# Tuning a minibinder against a bacterial antitoxin

The target was a bacterial antitoxin, possibly a single domain of it: MQAITYTEARQNLAGTMSKVAEDFEPILITRSKGGNCVLMSYEQYCSLEETAYLMRSPTNAKRLLDSVAELRQGQGIERELIE

The starting design was a 76-residue minibinder: SSRVENLMRSLKEIMFRIFRRKYEKGKISEEILRKLERALENPEVFDKLFPLALLYILQGYSLGQIGKIFVEEVSR

Predicted complex (target, then binder):
Amino acid sequence: MQAITYTEARQNLAGTMSKVAEDFEPILITRSKGGNCVLMSYEQYCSLEETAYLMRSPTNAKRLLDSVAELRQGQGIERELIE
Amino acid sequence: SSRVENLMRSLKEIMFRIFRRKYEKGKISEEILRKLERALENPEVFDKLFPLALLYILQGYSLGQIGKIFVEEVSR
């Protein structure tokens, strides 16, 4: 995860937010005295939260693992994309 | 529409934006972009990519990192 200081983020918050939202790559904001924070796009956060909610079901978790195992046994992602 | 279907649609839309942004930055070719877009648009292919994306999310990957993985797989 890329890290920047609080001072750096404050000096260009709009640009920092734009980069995070466009790239979907969270940024760690550090402070000398205080808690560190993660800046994340709202859409990324919602995807994480919804995924976590769905996986509270053991049935969904098993279906996920079975689906991934099937994909890895059959063909890689490259072969699915070449079609 | 189920919550699963809503998440699928959201992740598909986000992946479109990630791939187009990489193309705009010169990080991938138009040929690679079109391959990735065709995969997202093909329900049979995307139905297989979606569980893999969820697994990466659970493993702590960002959506940007997942996009990079898919680009690397197509570019091999």

The site ran from a loop bearing target Phe24, flanked by acidic residues, along a helical stretch around target Ser47, Glu50 and Thr51, to a largely nonpolar patch at target Leu64, Val68 and Leu71. The binder's first helix and the start of its fourth met the loop and the central stretch, while its third helix spanned that stretch and the patch.

All structures and effects on binding were computed by a predictive model rather than measured. Each mutant was built on and compared with the reference, the best design up to that point. Residues belong to the binder unless identified as the target's.

## The central helical stretch and the rim

With L7F/I57T in place, the binder was predicted to outperform the reference. Phe7 kept leucine's contacts with target Ser47 and Glu50 and also reached target Leu54. The smaller Thr57 stayed against target Thr51 but let go of target Leu48, while Leu49 and Phe70 lost touch with target Ile77. The wider reach of the aromatic ring may have outweighed these losses, although neither mutation was tested alone. Both were carried forward.

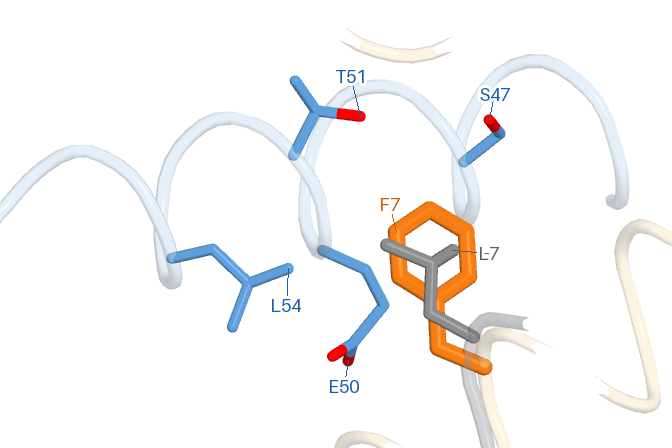
L7F is shown with the old side chain in gray, the new one in orange, and target Ser47, Glu50, Thr51 and Leu54 in blue. Here and below, any dashes link polar atoms that lie close in one sampled model; a bond that most other predictions lack is treated as absent in the text.

With A39K/Y56H, the modelled complex seemed about as tightly bound, and the reference stood. Ala39 and Tyr56 had only grazed target Leu81 and Arg72, respectively, and their replacements found no lasting partner. Leu49 also parted from target Leu81, suggesting that these rim contacts mattered little.

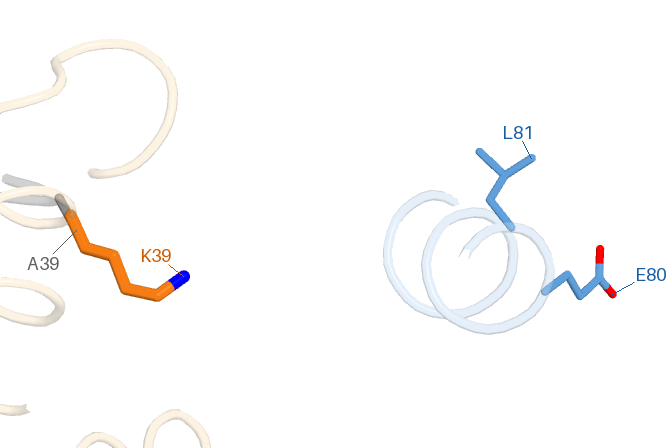
A39K is shown with target Glu80 and Leu81.

F7L/K25R/L54Q seemed to diminish predicted affinity. Restored to leucine, position 7 touched only target Glu50. Arg25 added a salt bridge to target Glu22 alongside the existing one to target Asp23. Gln54 still lay against target Thr51 and Leu64, but put a polar amide where hydrocarbon had been. An extra ion pair probably could not repay the poorer nonpolar packing.

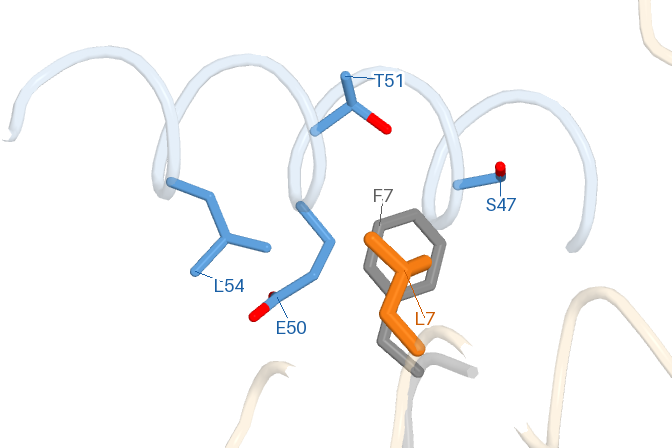
F7L is shown beside target Ser47, Glu50, Thr51 and Leu54.

## Along the binder's third helix

R21K/R38T/L52D appeared detrimental to computed binding. Leu52 had rested on target Val68 and Leu71, whereas Asp52 made no stable contact. Lys21 merely brushed target Glu22, where arginine had packed, and Thr38 lost a faint contact with target Glu83. The binder also shifted on the target. Because a carboxylate pays heavily to shed water beside nonpolar groups, Asp52 was a plausible cause.

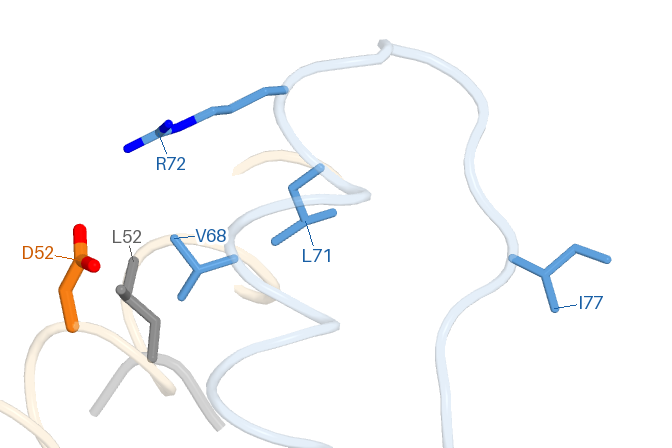
L52D is shown with target Val68, Leu71, Arg72 and Ile77.

For the I14D/L54Y mutant, the predicted strength of binding shrank sharply. Ile14 had leaned on target Phe24, and Leu54 on target Thr51 and Leu64. The mutant could not be placed reliably, so its contacts were unknown. A charge beside the target's aromatic ring, or excess bulk at position 54, could have disrupted the fit.

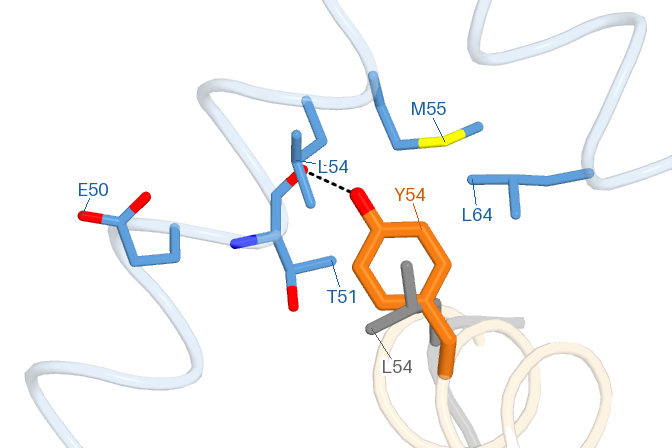
L54Y is shown with target Glu50, Thr51, Leu54, Met55 and Leu64.

With P51V/T57Q/G64Y in place, the binder was expected to underperform the reference. Val51 touched target Ser67 as proline had. Gln57 traded threonine's packing on target Thr51 for hydrogen bonds to target Ser47 and Thr51, and reached target Leu48. Tyr64 retained glycine's backbone hydrogen bond with target Phe24 and added contact with target Glu25, but Ser62 lost its own bond to the backbone of target Phe24. That loss, or the cost of burying glutamine's amide, may have outweighed the additions.

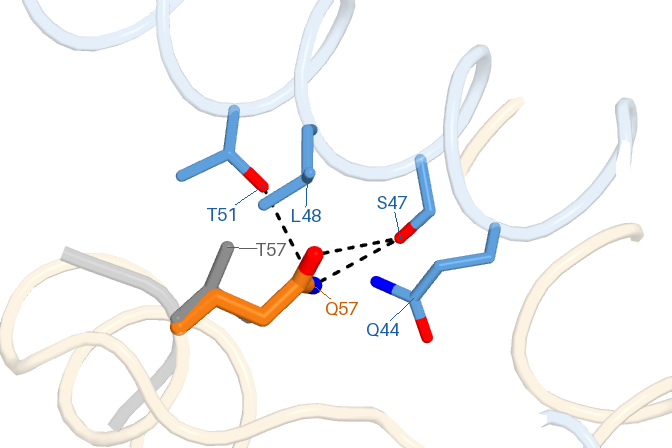
T57Q is shown beside target Gln44, Ser47, Leu48 and Thr51.

With R3W/R21N/L52W, the modelled complex seemed far more loosely bound. Trp3 touched target Glu50 but gave up arginine's salt bridge to it and its contact with target Tyr53. Asn21 replaced packing on target Glu22 with hydrogen bonds to that residue's backbone and to target Asp23. Trp52 extended beyond target Val68 and Leu71 to target Arg72 and Ile77. Broader contact thus did not guarantee a better design, and the missing charge pair may have mattered more.

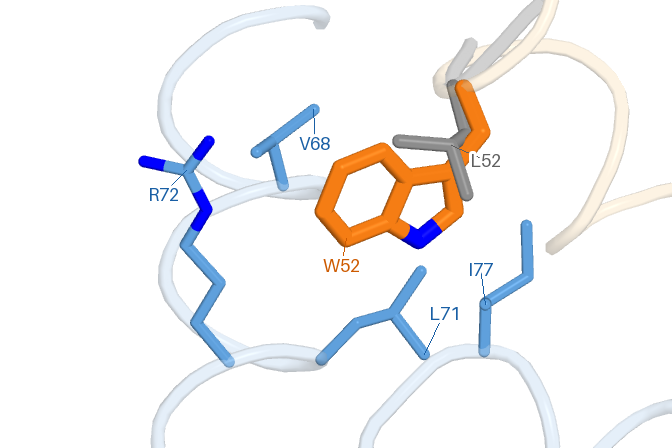
L52W is shown with target Val68, Leu71, Arg72 and Ile77.

P51K/L55Y/E73A seemed to enhance predicted affinity. Lys51 kept the contact with target Ser67 and added target Leu64, while Tyr55 kept target Val68 and added target Leu65. Glu73 had skimmed target Glu78 and Leu81, and Ala73 skimmed only the former. Elsewhere, Lys68 gained a salt bridge to target Glu25. Lysine's hydrocarbon stem and tyrosine's ring plausibly covered the nonpolar patch better, and alanine may have eased repulsion between acids. Their shares could not be separated, and all three entered the new reference.

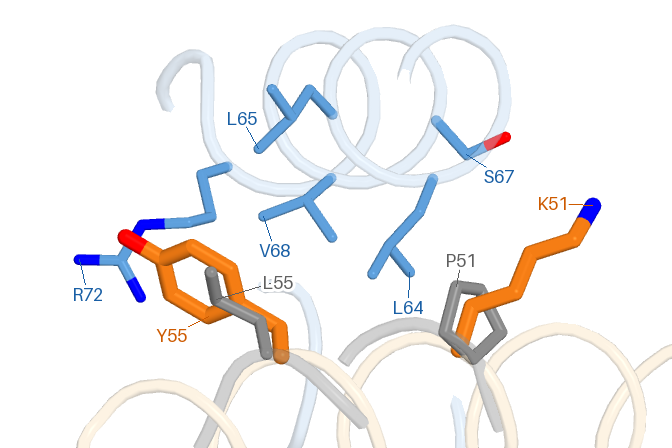
L55Y and P51K are shown with target Leu64, Leu65, Ser67, Val68 and Arg72.

## The target's Phe24 loop and nonpolar patch

I14G/K48A/R76W appeared highly detrimental to computed binding. Ile14 had contacted target Phe24 and Lys48 target Leu71, while Arg76 had no regular partner. No dependable bound arrangement emerged. Trimming the two contacting side chains likely removed useful packing, and glycine may also have destabilized the first helix.

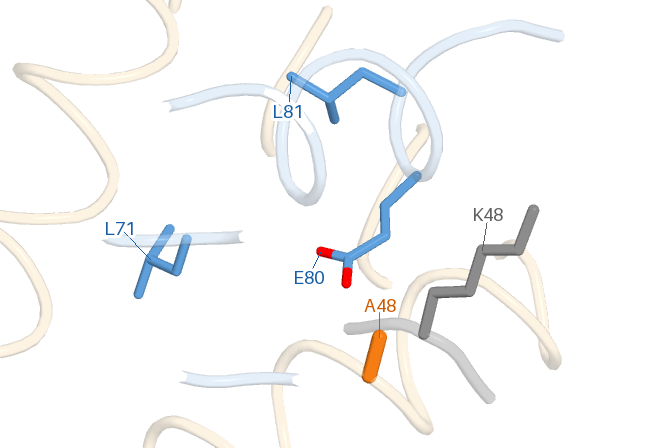
K48A is shown with target Leu71, Glu80 and Leu81.

For the R17W/A73N mutant, the predicted strength of binding fell steeply. Trp17 still met target Phe24 and added target Glu22, but could not reproduce arginine's salt bridge to target Glu43. Asn73 made fuller contact with target Glu78 than alanine had, while Lys68 lost its bridge to target Glu25. Arginine probably suited position 17 because it could serve an aromatic and an acidic neighbor at once.

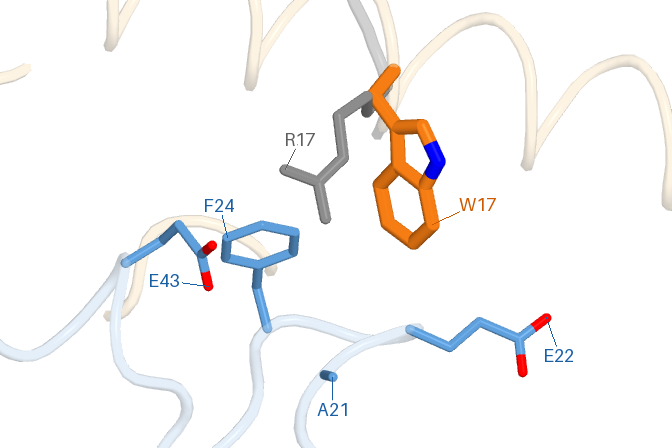
R17W is shown beside target Ala21, Glu22, Phe24 and Glu43.

With K51R/A73R in place, the binder was predicted to underperform the reference. Arg51 gained a hydrogen bond to target Ser67 but lost lysine's contact with target Leu64. Arg73 turned a glancing contact with target Glu78 into a salt bridge, and Tyr55 gained a hydrogen bond to target Arg72. Since exposed polar bonds compete with water, they may have been worth less than the lost nonpolar contact.

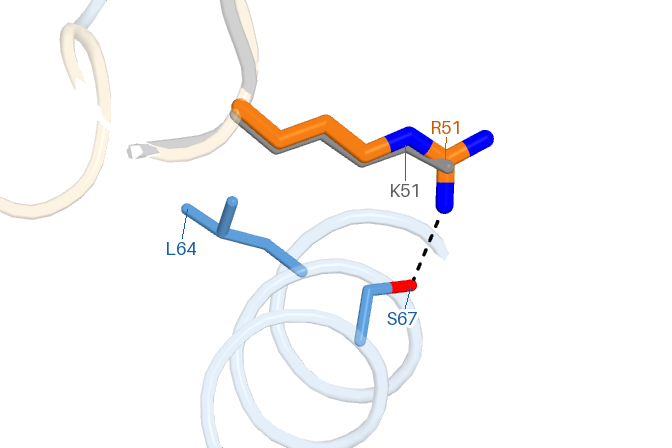
K51R is shown with target Leu64 and Ser67.

With I14N/L63N/G64F, the modelled complex seemed much more loosely bound. All three original residues had engaged target Phe24, Ile14 and Leu63 by packing and Gly64 through its backbone. Leu63 had also contacted target Gln44 and Ser47. The mutant's placement was uncertain, but two asparagines would likely have made a poor cradle for the ring.

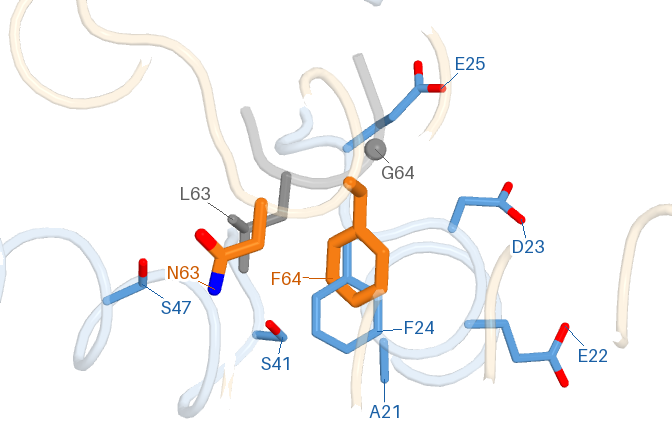
L63N and G64F are laid onto the reference's pose, with target residues including Asp23, Phe24, Glu25 and Ser47.

## The binder's leucine face and charged flanks

L52R/L54Y/L58W seemed to diminish predicted affinity greatly. Leu52 had covered target Leu71, Leu54 target Thr51 and Leu64, and Leu58 target Thr51 and Met55. No trustworthy pose remained to inspect. A charge and two bulky rings may have been too much for a surface that accommodated leucines.

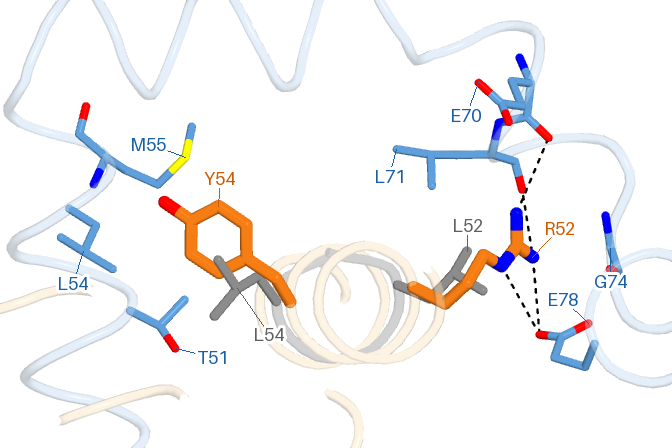
L52R and L54Y are shown with target residues including Thr51, Leu54, Met55 and Leu71.

R17K/L36D/K48E appeared severely detrimental to computed binding. Arg17 had engaged target Phe24 and Glu43, and Lys48 target Leu71, but the new contacts could not be assigned. Leu36 had no consistent target partner, so aspartate there may have harmed the binder's own fold. Added negative charge might also have been unwelcome at this acid-rich site.

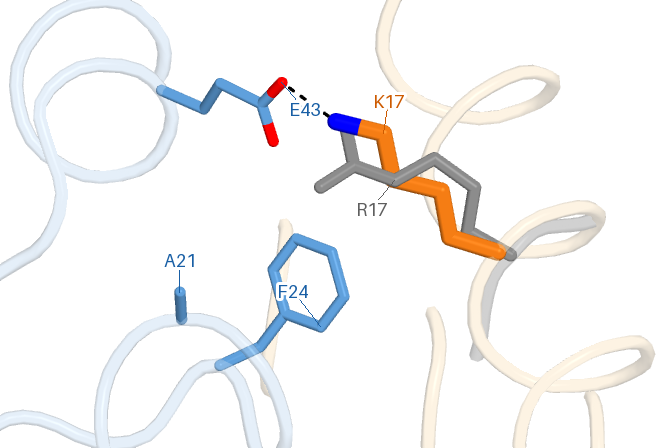
R17K is shown with target Ala21, Phe24 and Glu43.

## Around the turn into the binder's fourth helix

For the V45M/S62E/G64Y mutant, the expected strength of binding shrank drastically. Val45 had only brushed target Leu81, whereas Ser62 and Gly64 had both hydrogen-bonded to the backbone of target Phe24, with Ser62 also touching target Pro26. The new geometry was unresolved, though larger side chains could have obstructed this close approach.

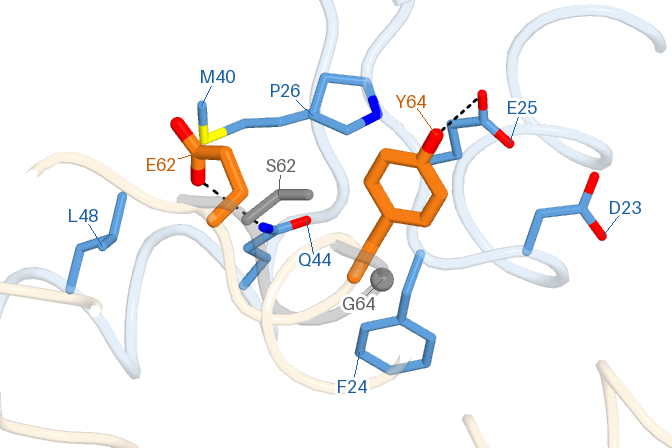
G64Y and S62E are shown with target residues including Phe24, Glu25, Pro26 and Gln44.

With R3V/K48E/L58A in place, the binder was predicted to fall far short of the reference. Arg3 had engaged target Glu50 and Tyr53, Lys48 target Leu71, and Leu58 target Thr51 and Met55. The mutant had no convincing docked position. Valine could not supply the salt bridge to target Glu50, and alanine probably left a gap in the packing.

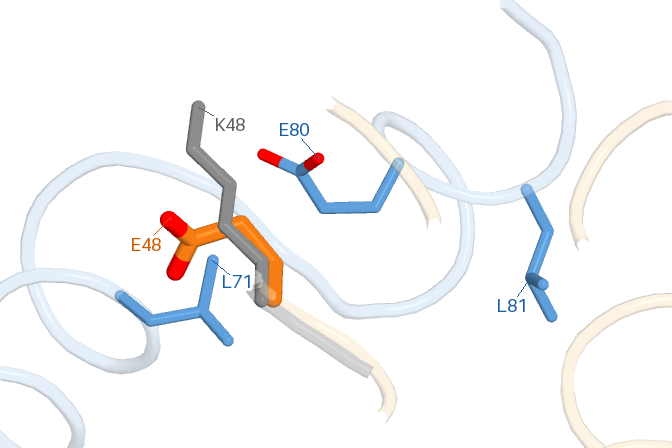
K48E is shown with target Leu71, Glu80 and Leu81.

With L54M/S62L/L63S, the modelled complex seemed far less tightly bound. Its arrangement was again too uncertain to read. Methionine might have preserved the packing on target Thr51 and Leu64, but Leu62 lacked a hydroxyl to offer the backbone of target Phe24, and Ser63 lacked the bulk to cover that residue. The order of polar and nonpolar side chains at this turn likely mattered.

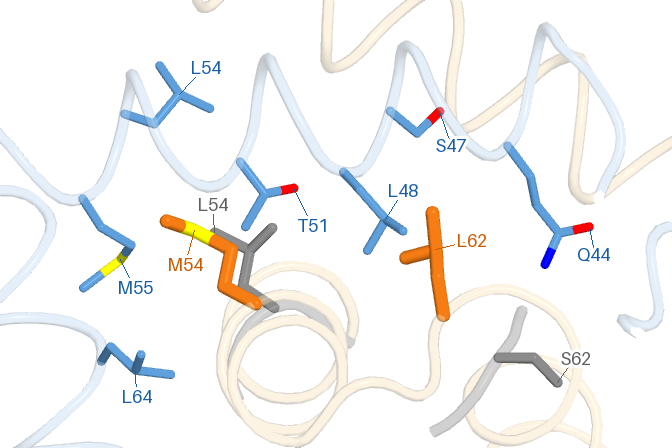
L54M and S62L are shown with target residues including Gln44, Leu48, Thr51 and Leu64.

## The whole interface

The best design carried L7F/P51K/L55Y/I57T/E73A and was predicted to bind far better than the start, with a confidently modelled interface.

Its sequence was: SSRVENFMRSLKEIMFRIFRRKYEKGKISEEILRKLERALENPEVFDKLFKLALYYTLQGYSLGQIGKIFVEAVSR

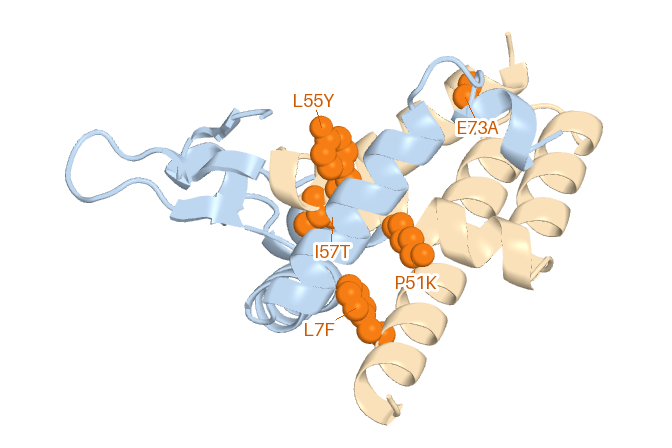
The final complex is shown with the target in pale blue, the binder in pale orange, and side chains that differ from the start as orange spheres.

Because mutations came in groups, the preferences at single positions remained inferences. Around target Phe24, the predictions favored nonpolar Ile14 and Leu63, alongside the unvaried Ile18, with small Ser62 and Gly64 bonding to the target's backbone. Along the target's helices, they favored aromatic Phe7 and Tyr55, leucines at 52, 54 and 58, compact Thr57, and the long stems of Lys48 and Lys51. Basic residues complemented the target's acids, notably Arg3 at target Glu50 and Arg17 at target Glu43.

The predictions disfavored mutants that put polar or very small residues in place of Ile14 or the interface leucines, added bulky rings at 52, 54, 58 or 64, made position 48 acidic, or exchanged salt-bridging arginines for tryptophan. Overall, they favored extending nonpolar coverage while preserving the existing backbone bonds and charge pairs.